# Interface mutations in a minibinder against an Xre-family antitoxin

Target sequence: MEMADPLNVTSHQHHPGDHAAEDPAPRGEDLAALLQRLLDQVPDKNQKDLADAAGIRYPTLNAWVNRTRGTSRIDPDSLRSLRDVFRSWGVETTVGEFFAAAGRPVPGPSSDEREARLLKLYQQLPEDKQRALVKDAEAMLAVSRAS

Starting binder sequence: SPESDRIYREILRELIEELEWQIRYLAHNRRAAEEDEDEEYDEAAVAEYTEESEALSRNLRPLRRALEAA

Here is the predicted structure of the unmutated complex.
């Protein structure tokens, strides 16, 4: 097989575009399929272990795995907690994978580490800007809770 | 300093992006609460999602103004 394989699949570089990004294959998994695949990677854990660790009621988790409960109104903290538990068990997975499987908007690229990133940035600010930012953040938190 | 100004703007952008994402997330929840044929229309949930989204939207304006001024 010649090195022409990348160019010879059909004609020299028939890809008319560039190849700016390799197309990530959509996984197509729903949340039930994702949960089962990840649980299969930790055979010493079961759904009840996952529910307990994630702070989710077992019947709710079981309903997601059995597809008897939809994900259309799922709490984002539930998805984050599930991901965090699997990572604590040594299973490679991402927050984006969970939101995509639930059919929900995927958070931005820095969402997993947003709190730590914001703290690091905050610590680099002069005091007057730190105070301004805290004032704005406190107003945001008050609005979130008052609703 | 120019570096502290850049860092401050970056923090504002991160906060704005988070709020915008939360608003999109609530919009989906609200639509689902309005359209779920298998359950009664969940009027209380729709109101709660709407109110939360409006509160987040009210906070976006000052953050955007702060970013523009920075």
């Amino acid at each position: 097989m010649e090195m022409a394989d990348p160019l010879n699949v059909t004609s020299h570089q028939h890809h008319p575009g560039d190849h700016a990004a390799e197309d990530p294959a959509p996984r197509g998994e729903d949340l039930a399929a994702l949960l089962q695949r990840l649980l299969d990677q930790v055979p010493d854990k079961n759904q009840k272990d996952l529910a307990d660790a994630a702070g989710i009621r077992y019947p709710t988790l079981n309903a997601w795995v059995n597809r008897t409960r939809g994900t259309s109104r799922i709490d984002p903290d539930s998805l984050r907690s599930l991901r965090d538990v699997f990572r604590s068990w040594g299973v490679e997975t991402t927050v984006g994978e969970f939101f995509a499987a639930a059919g929900r908007p995927v958070p931005g690229p820095s969402s997993d580490e947003r709190e730590a990133r914001l703290l690091k940035l905050y610590q680099q600010l002069p005091e007057d800007k730190q105070r301004a930012l805290v004032k704005d953040a406190e107003a945001m938190l008050a609005v979130s809770r008052a609703s | 300093s120019p570096e502290s100004d850049r860092i401050y703007r970056e923090i504002l952008r991160e906060l704005i992006e988070e709020l915008e994402w939360q608003i999109r997330y609530l919009a989906h929840n609200r639509r689902a609460a309005e359209e779920d044929e298998d359950e009664e229309y969940d009027e209380a949930a729709v109101a709660e999602y709407t109110e939360e989204s409006e509160a987040l939207s009210r906070n976006l304006r000052p953050l955007r103004r702060a970013l523009e001024a920075a």

The target was the Xre-family antitoxin component of a toxin-antitoxin system, and the binder a two-helix protein of 70 residues; every residue numbered above 70 here belongs to the target. Binder helix 1 ran from a hydrophobic patch (Leu118, Leu121, Leu125, Leu133), past Arg114 and Arg117, to Phe99, Arg104 and Arg73. Helix 2 touched Met140.

All structures and changes in binding were computed, and none was confirmed by measurement. Each candidate was made from the running best, initially the starting binder, and compared with it.

## 1. p.Leu15Met/p.Asn59Ala/p.Ala66Phe

Binder Leu15 and Asn59 grazed target Leu118 and Met140 respectively, while Ala66 had no stable contact. This form was predicted to perform far worse and was discarded. No reliable complex emerged, so contacts could not identify the mutation responsible.

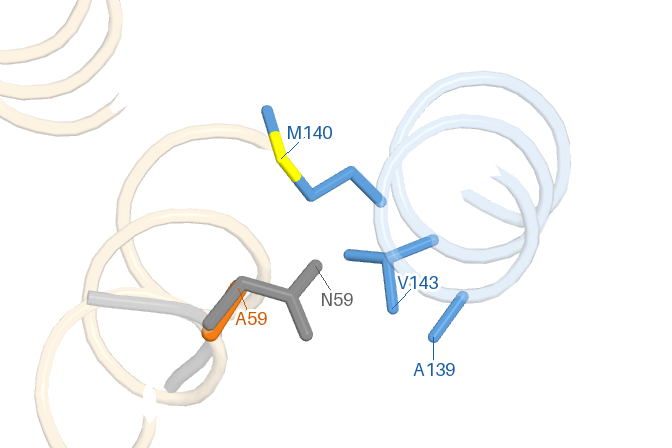
Close-up of p.Asn59Ala overlaid on the earlier pose, with the old side chain gray, the new one orange, and target Ala139, Met140 and Val143 blue. Dashes in these pictures mark polar contacts in a single prediction; a bond that most other predictions lack is treated as absent in the text.

## 2. p.Asn29Phe/p.Glu39Gln/p.Glu52Gln

Binder Asn29 lay against target Arg73 and hydrogen-bonded to Arg104; Glu39, in the loop, brushed Arg73, and Glu52 had no consistent partner. The predicted interface was far poorer, and the starting binder stayed. The candidate could not be placed with confidence. Losing a hydrogen-bond acceptor and negative charge may have suited this arginine-rich surface badly.

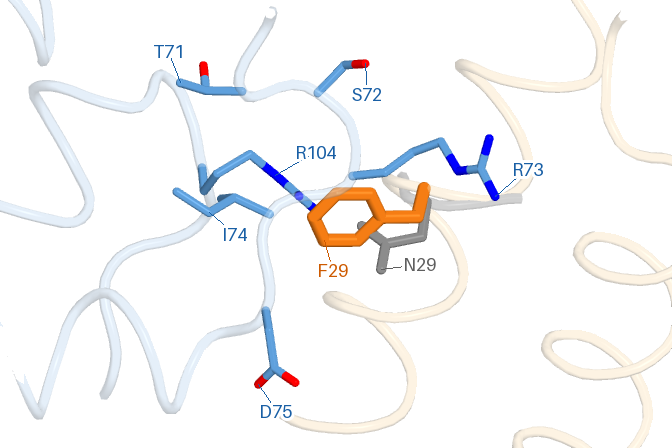
Mutation p.Asn29Phe overlaid on the earlier pose, near target Arg73 and Arg104.

## 3. p.Asp5Asn/p.Ala66Phe

Binder Asp5 formed a salt bridge with target Lys129, whereas Ala66 made no lasting contact. Bearing these mutations, the binder was expected to bind far less strongly, and neither was kept. No dependable pose was found. Neutralizing Asp5 was one possible cause; Phe66, shared with candidate 1, was another.

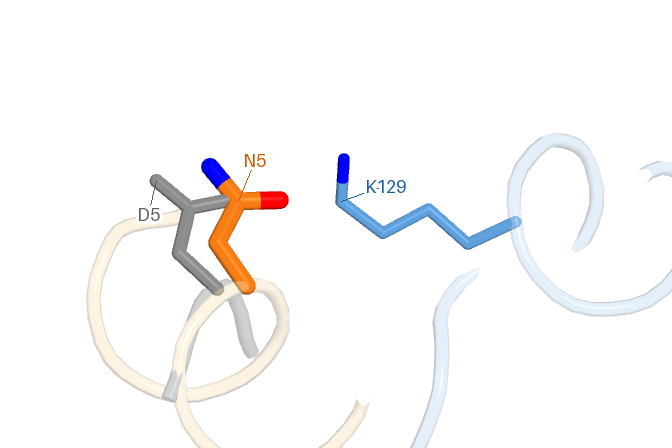
Mutation p.Asp5Asn overlaid on the earlier pose, beside target Lys129.

## 4. p.Tyr25Ser/p.Asn29Asp/p.Asn59Ala

Binder Tyr25 contacted target Ile74, Pro76, Phe99, Arg104 and Pro105. One helical turn along, Asn29 hydrogen-bonded to Arg104, while on helix 2 Asn59 skimmed Met140. The predictions made this combination a winner for binding, and it became the running best.

Ser25 hydrogen-bonded to Arg104, Asp29 formed a salt bridge with it, and Ala59 settled against Met140. Binder Ala55 and Arg58 reached Ser144 and Val143, although some Arg73 contacts disappeared. Pairing Arg104 with a hydroxyl and a carboxylate plausibly offset the lost aromatic packing, but no mutation was isolated.

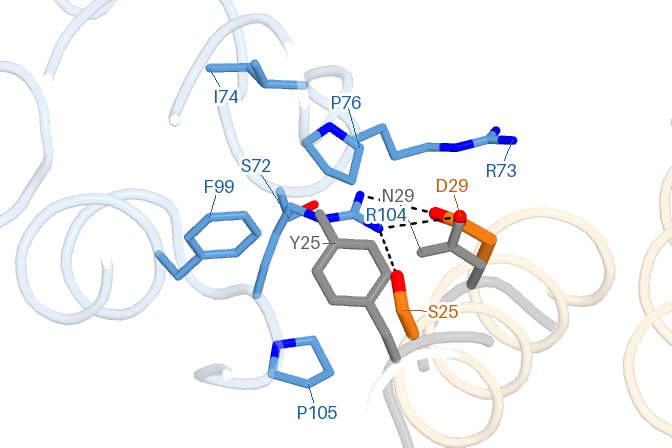
Mutations p.Tyr25Ser/p.Asn29Asp with target Arg73, Phe99, Arg104 and Pro105.

## 5. p.Ala32Leu/p.Pro62Leu

Binder Ala32 touched target Arg73, and Pro62 in helix 2 had no regular partner. Once mutated, the binder was predicted to grip more tightly, and both leucines were carried forward. Leu32 covered Ser72 and Arg73, hydrogen-bonding to the latter through its backbone, while Leu62 met Ala139, Met140 and Val143. Added nonpolar contact probably helped, and removing proline may have steadied the helix.

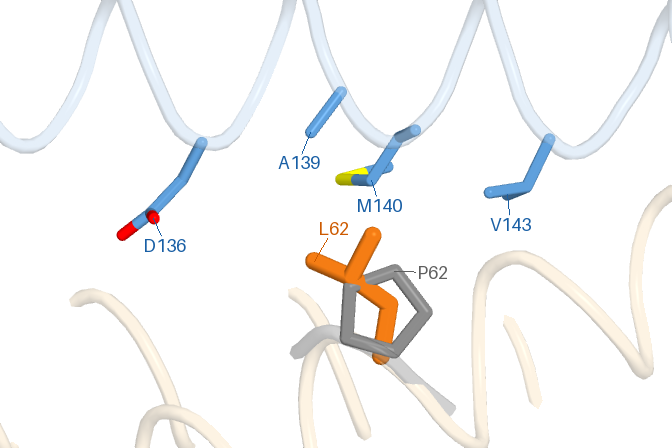
Mutation p.Pro62Leu with target Ala139, Met140 and Val143.

## 6. p.Glu17Gln/p.Ala55Gly

Binder Glu17 hydrogen-bonded to target Ser110 and paired with Arg114; Ala55 held Ser144 through packing and a backbone hydrogen bond. This form was computed to perform on a par with the running best and was not adopted. Gln17 hydrogen-bonded to both former partners, while Gly55 scarcely reached Ser144. The charge at position 17 thus appeared dispensable.

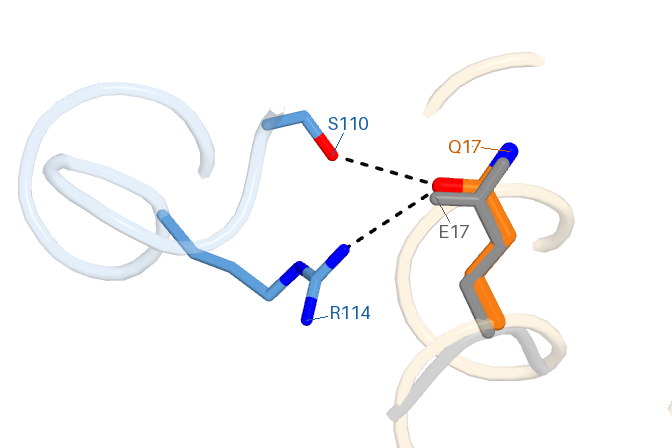
Mutation p.Glu17Gln with target Ser110 and Arg114.

## 7. p.Leu19Trp/p.His28Trp

In helix 1, Leu19 grazed target Met140, while His28 hydrogen-bonded to the Ser72 backbone and rested on Arg104 and Pro105. The modelled interface was worse, and the pair was dropped. Trp19 leaned on Met140 and Trp28 preserved the histidine's contacts, but binder Ala55 lost its hydrogen bond to Ser144. The bulky rings may have disturbed the fit.

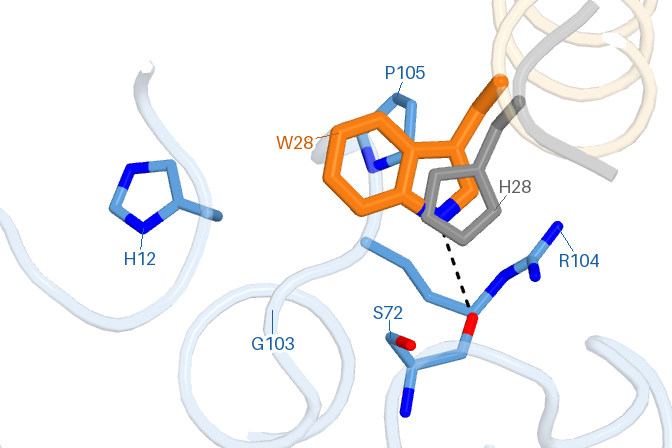
Mutation p.His28Trp with target Ser72, Arg104 and Pro105.

## 8. p.Asp5Glu/p.Leu63Lys

Binder Asp5 paired with target Lys129, and Leu63 lay against Met140. With these substitutions, predicted binding weakened, so the running best stood. Glu5 kept its salt bridge and Lys63 gained one with Asp136, but binder Tyr8, Ala55 and Arg58 lost hydrogen bonds to Asp136, Ser144 and Val143 respectively. Lysine, having left Met140, may have competed with Tyr8 for Asp136.

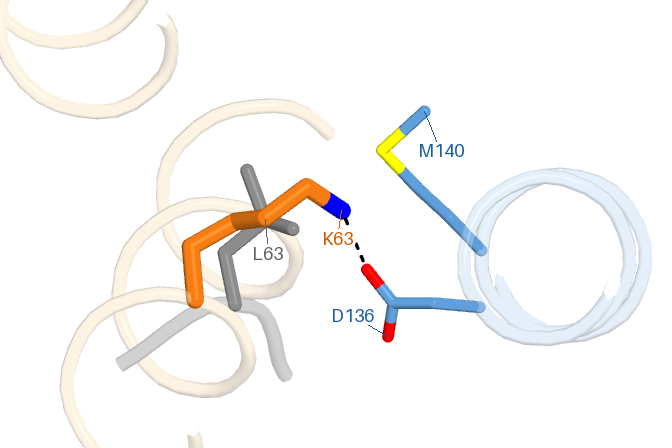
Mutation p.Leu63Lys with target Asp136 and Met140.

## 9. p.Glu14Ile/p.Glu17Gln

Both binder glutamates engaged target Ser110 and Arg114, and Glu14 also contacted Arg117 and Leu118. The pair was judged neutral for predicted binding and was not retained. Ile14 lay against Arg114, Arg117 and Leu118, while Gln17 only brushed Ser110. Nonpolar packing may have compensated, or the lost salt bridges contributed little, as is common on exposed surfaces.

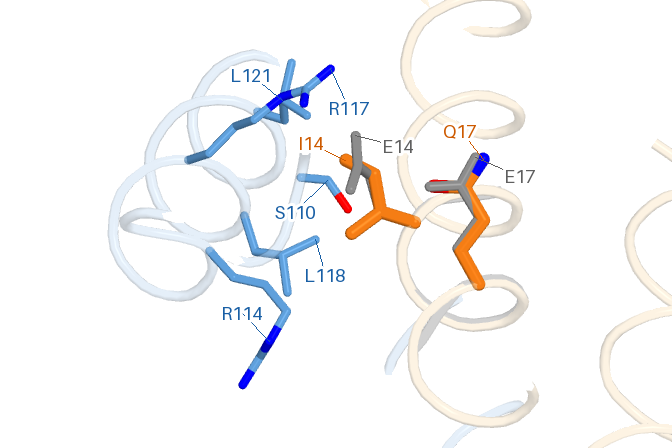
Mutations p.Glu14Ile/p.Glu17Gln with target Ser110, Arg114, Arg117 and Leu118.

## 10. p.Glu10Lys

Binder Glu10 formed a salt bridge with target Arg117 and touched Leu121. After this charge reversal, the binder was expected to grip about as tightly, and glutamate stayed. Lys10 kept only the Leu121 contact, suggesting that the aliphatic stem common to both residues was sufficient.

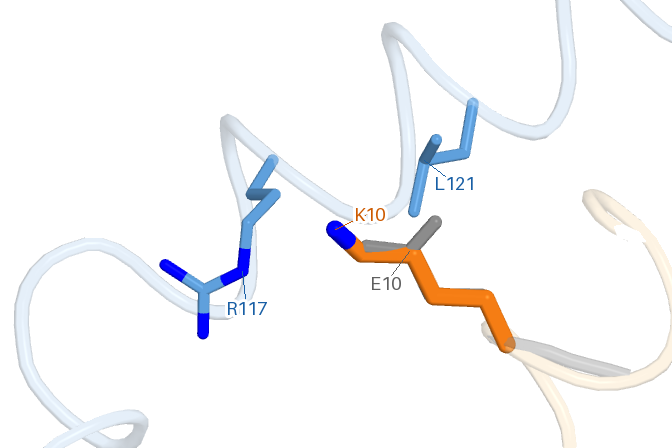
Mutation p.Glu10Lys with target Arg117 and Leu121.

## 11. p.Asp29Ala/p.Ala55Ser/p.Arg58Ile

Binder Asp29 paired with target Arg104, Ala55 sat against Ser144, and Arg58 hydrogen-bonded to the backbone of Val143 and Ser144. This form performed far worse in the predictions and was set aside. It yielded no trustworthy pose. Removing polar anchors from both helices at once was a plausible cause, although their contributions could not be separated.

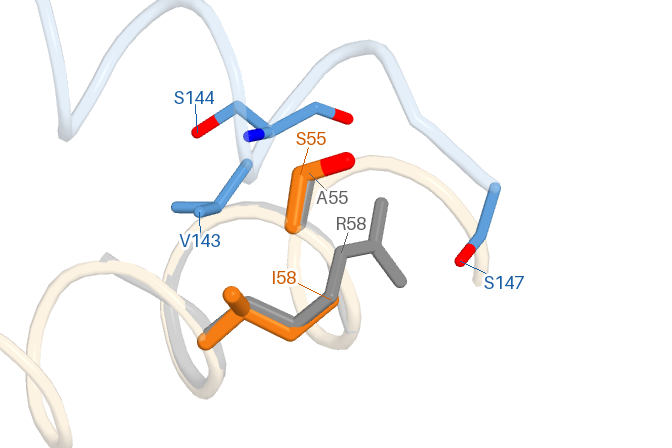
Mutations p.Ala55Ser/p.Arg58Ile overlaid on the earlier pose, near target Val143, Ser144 and Ser147.

## 12. p.Glu17Tyr/p.Trp21Phe

Binder Glu17 engaged target Ser110 and Arg114; Trp21 nestled among Pro76, Phe99 and Pro107 and hydrogen-bonded to the Pro105 backbone. The computed interface was far worse, and the candidate was rejected. Tyr17 hardly touched Arg114, and Phe21 still met Phe99 and Pro107 but lost Pro76 and the hydrogen bond. Since position 17 had tolerated glutamine, loss of the indole was the likelier cause, though tyrosine could not be cleared.

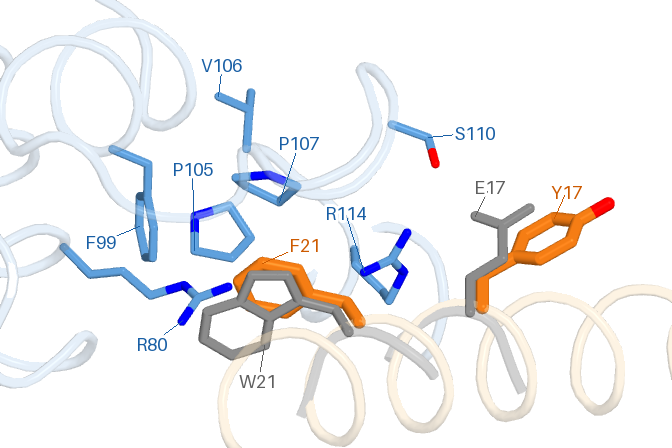
Mutations p.Glu17Tyr/p.Trp21Phe with target Phe99, Pro105, Pro107 and Arg114.

## 13. p.Glu14Arg/p.Ala59Val

Binder Glu14 bridged target Arg114 and Arg117, and Ala59 abutted Met140. Bearing both mutations, the binder had essentially unchanged predicted affinity, and neither was kept. Arg14 lay along Ser110, Leu121 and the like-charged Arg117, while Val59 only grazed Met140 and Ser144. New contacts from binder Glu17 and Arg24 may have offset any repulsion.

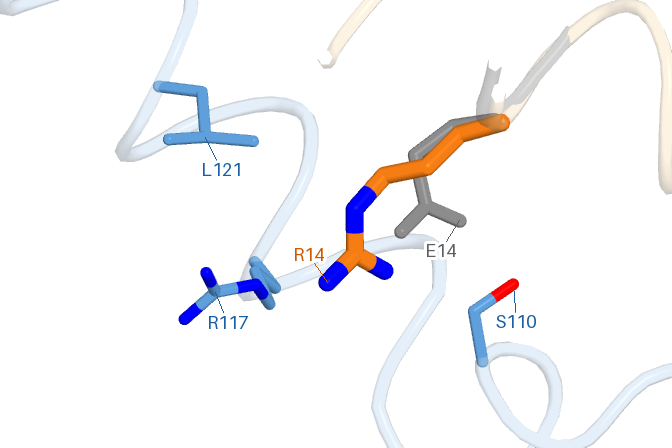
Mutation p.Glu14Arg near target Ser110, Arg117 and Leu121, with the old binder overlaid on the new pose.

## 14. p.His28Met

Binder His28 spanned target loop residues Ser72, Arg104 and Pro105. The calculation marked this mutation a loser for binding, so histidine remained. Met28 retained only Pro105, presumably because its flexible thioether could reproduce neither the ring's packing against Arg104 nor its hydrogen bond to Ser72.

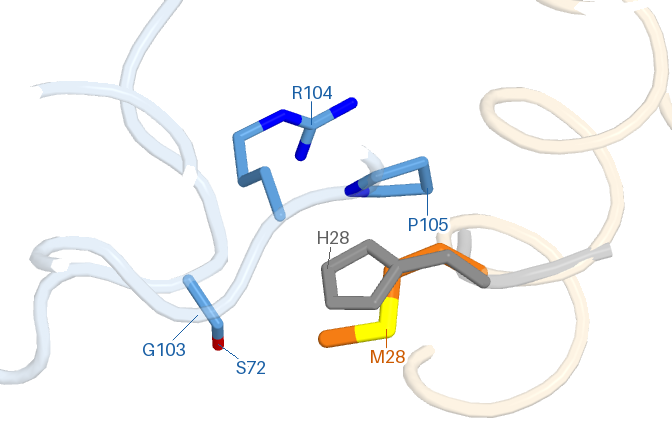
Mutation p.His28Met with target Ser72, Arg104 and Pro105.

## 15. p.Ala66Leu

Binder Ala66, late in helix 2, now just reached target Asp136. With leucine installed, the modelled grip tightened, and this candidate became the running best. Leu66 packed against Asp136, although binder Tyr8 lost contact with Leu125, Lys129 and Ala132. The longer side chain probably filled space at the interface edge that the rigid phenylalanine of candidates 1 and 3 may have fitted poorly.

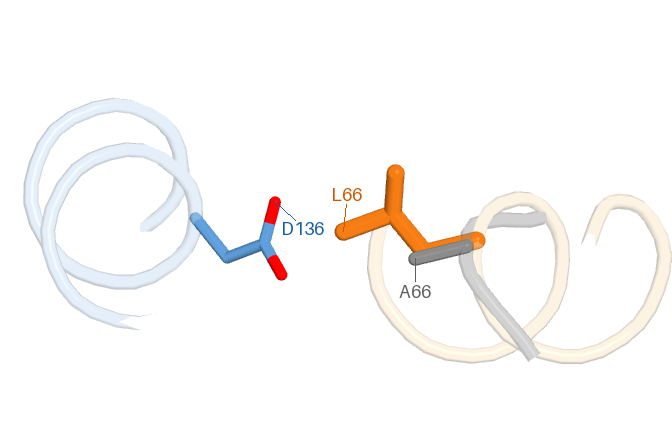
Mutation p.Ala66Leu with target Asp136.

## 16. p.His28Ser

Binder His28 still hydrogen-bonded to the target Ser72 backbone and lay over Arg104 and Pro105. The serine form was predicted to perform worse and was discarded. Ser28 touched only Pro105, suggesting that polarity without histidine's reach was insufficient.

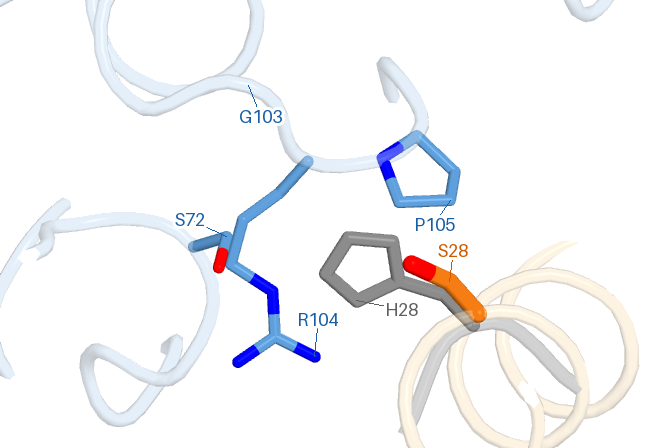
Mutation p.His28Ser with target Ser72, Arg104 and Pro105.

## 17. p.Ala59Trp

Binder Ala59 set its methyl group against target Met140. The predicted interface was poorer with tryptophan, and alanine was retained. Trp59 reached Met140 and Leu141, but binder Tyr8 and Arg58 lost hydrogen bonds and Ala55 lost its packing against Ser144. The large ring probably wedged apart closely fitting surfaces.

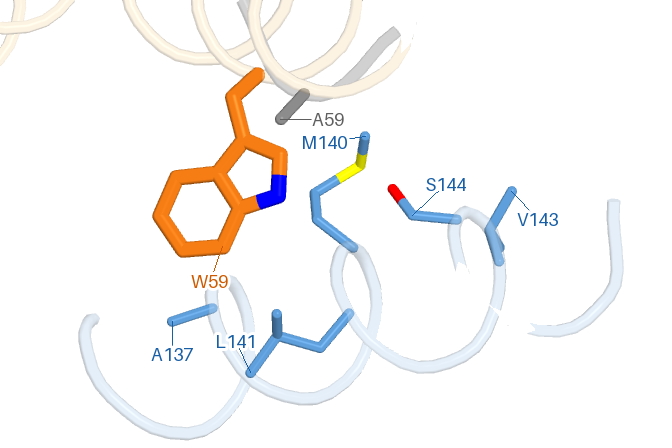
Mutation p.Ala59Trp with target Met140, Leu141 and Ser144.

## 18. p.Leu15Met/p.Leu63Ala

Binder Leu15 lightly touched target Leu118, and Leu63 rested on Met140. This pair emerged as a predicted winner for binding and was adopted. Met15 reached Leu133 and Met140, Ala63 kept the Met140 contact, and binder Tyr8 regained Leu125, Lys129 and Ala132. Shortening residue 63 may have made room for methionine, although neither mutation was tested alone.

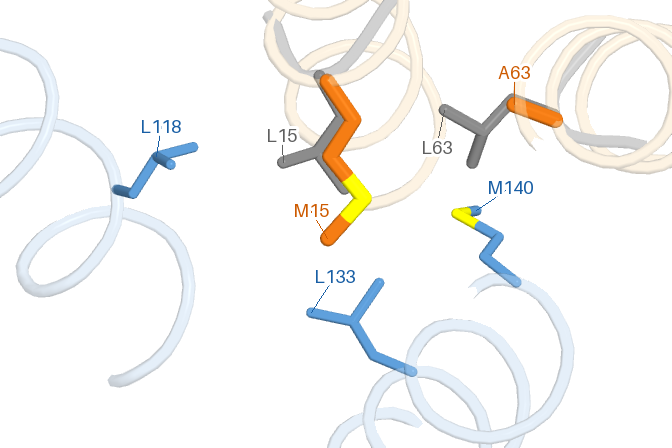
Mutations p.Leu15Met/p.Leu63Ala with target Leu118, Leu133 and Met140.

## The final design and the target's preferences

Candidate 18 was the best overall, with a confidently modelled interface and far better predicted binding than the starting binder. It carried p.Leu15Met/p.Tyr25Ser/p.Asn29Asp/p.Ala32Leu/p.Asn59Ala/p.Pro62Leu/p.Leu63Ala/p.Ala66Leu.

Final binder sequence: SPESDRIYREILREMIEELEWQIRSLAHDRRLAEEDEDEEYDEAAVAEYTEESEALSRALRLARRLLEAA

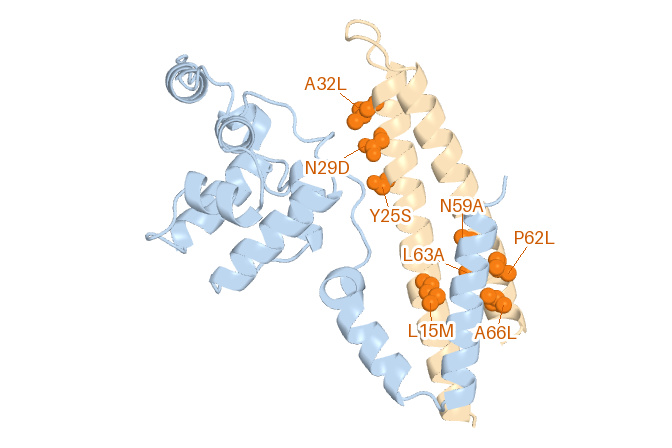
The whole final complex, with the target pale blue, the binder pale orange, and side chains differing from the start as orange spheres.

On binder helix 1, the predictions favored Trp21 against target Phe99 and the neighbouring prolines, His28 between the target loops, small polar Ser25 and acidic Asp29 around Arg104, and Leu32 beside Arg73. Ile7, Tyr8 and Ile11 covered the target's leucine patch but were never varied. Around target Met140, the preferred binder surface was nonpolar: flexible Met15, small alanines at 59 and 63, and leucines at 62 and 66, with Arg58 holding the nearby target backbone. Of these preferences, only those at 28, 59 and 66 were tested by single mutations.

Acidic side chains at binder positions 10, 14 and 17 appeared optional despite the facing arginines. The predictions disfavored replacing His28 or placing tryptophan at 59. Less certainly, because other mutations accompanied them, they also disfavored losing Trp21 or Arg58, a nonpolar residue at 29, lysine at 63 and phenylalanine at 66.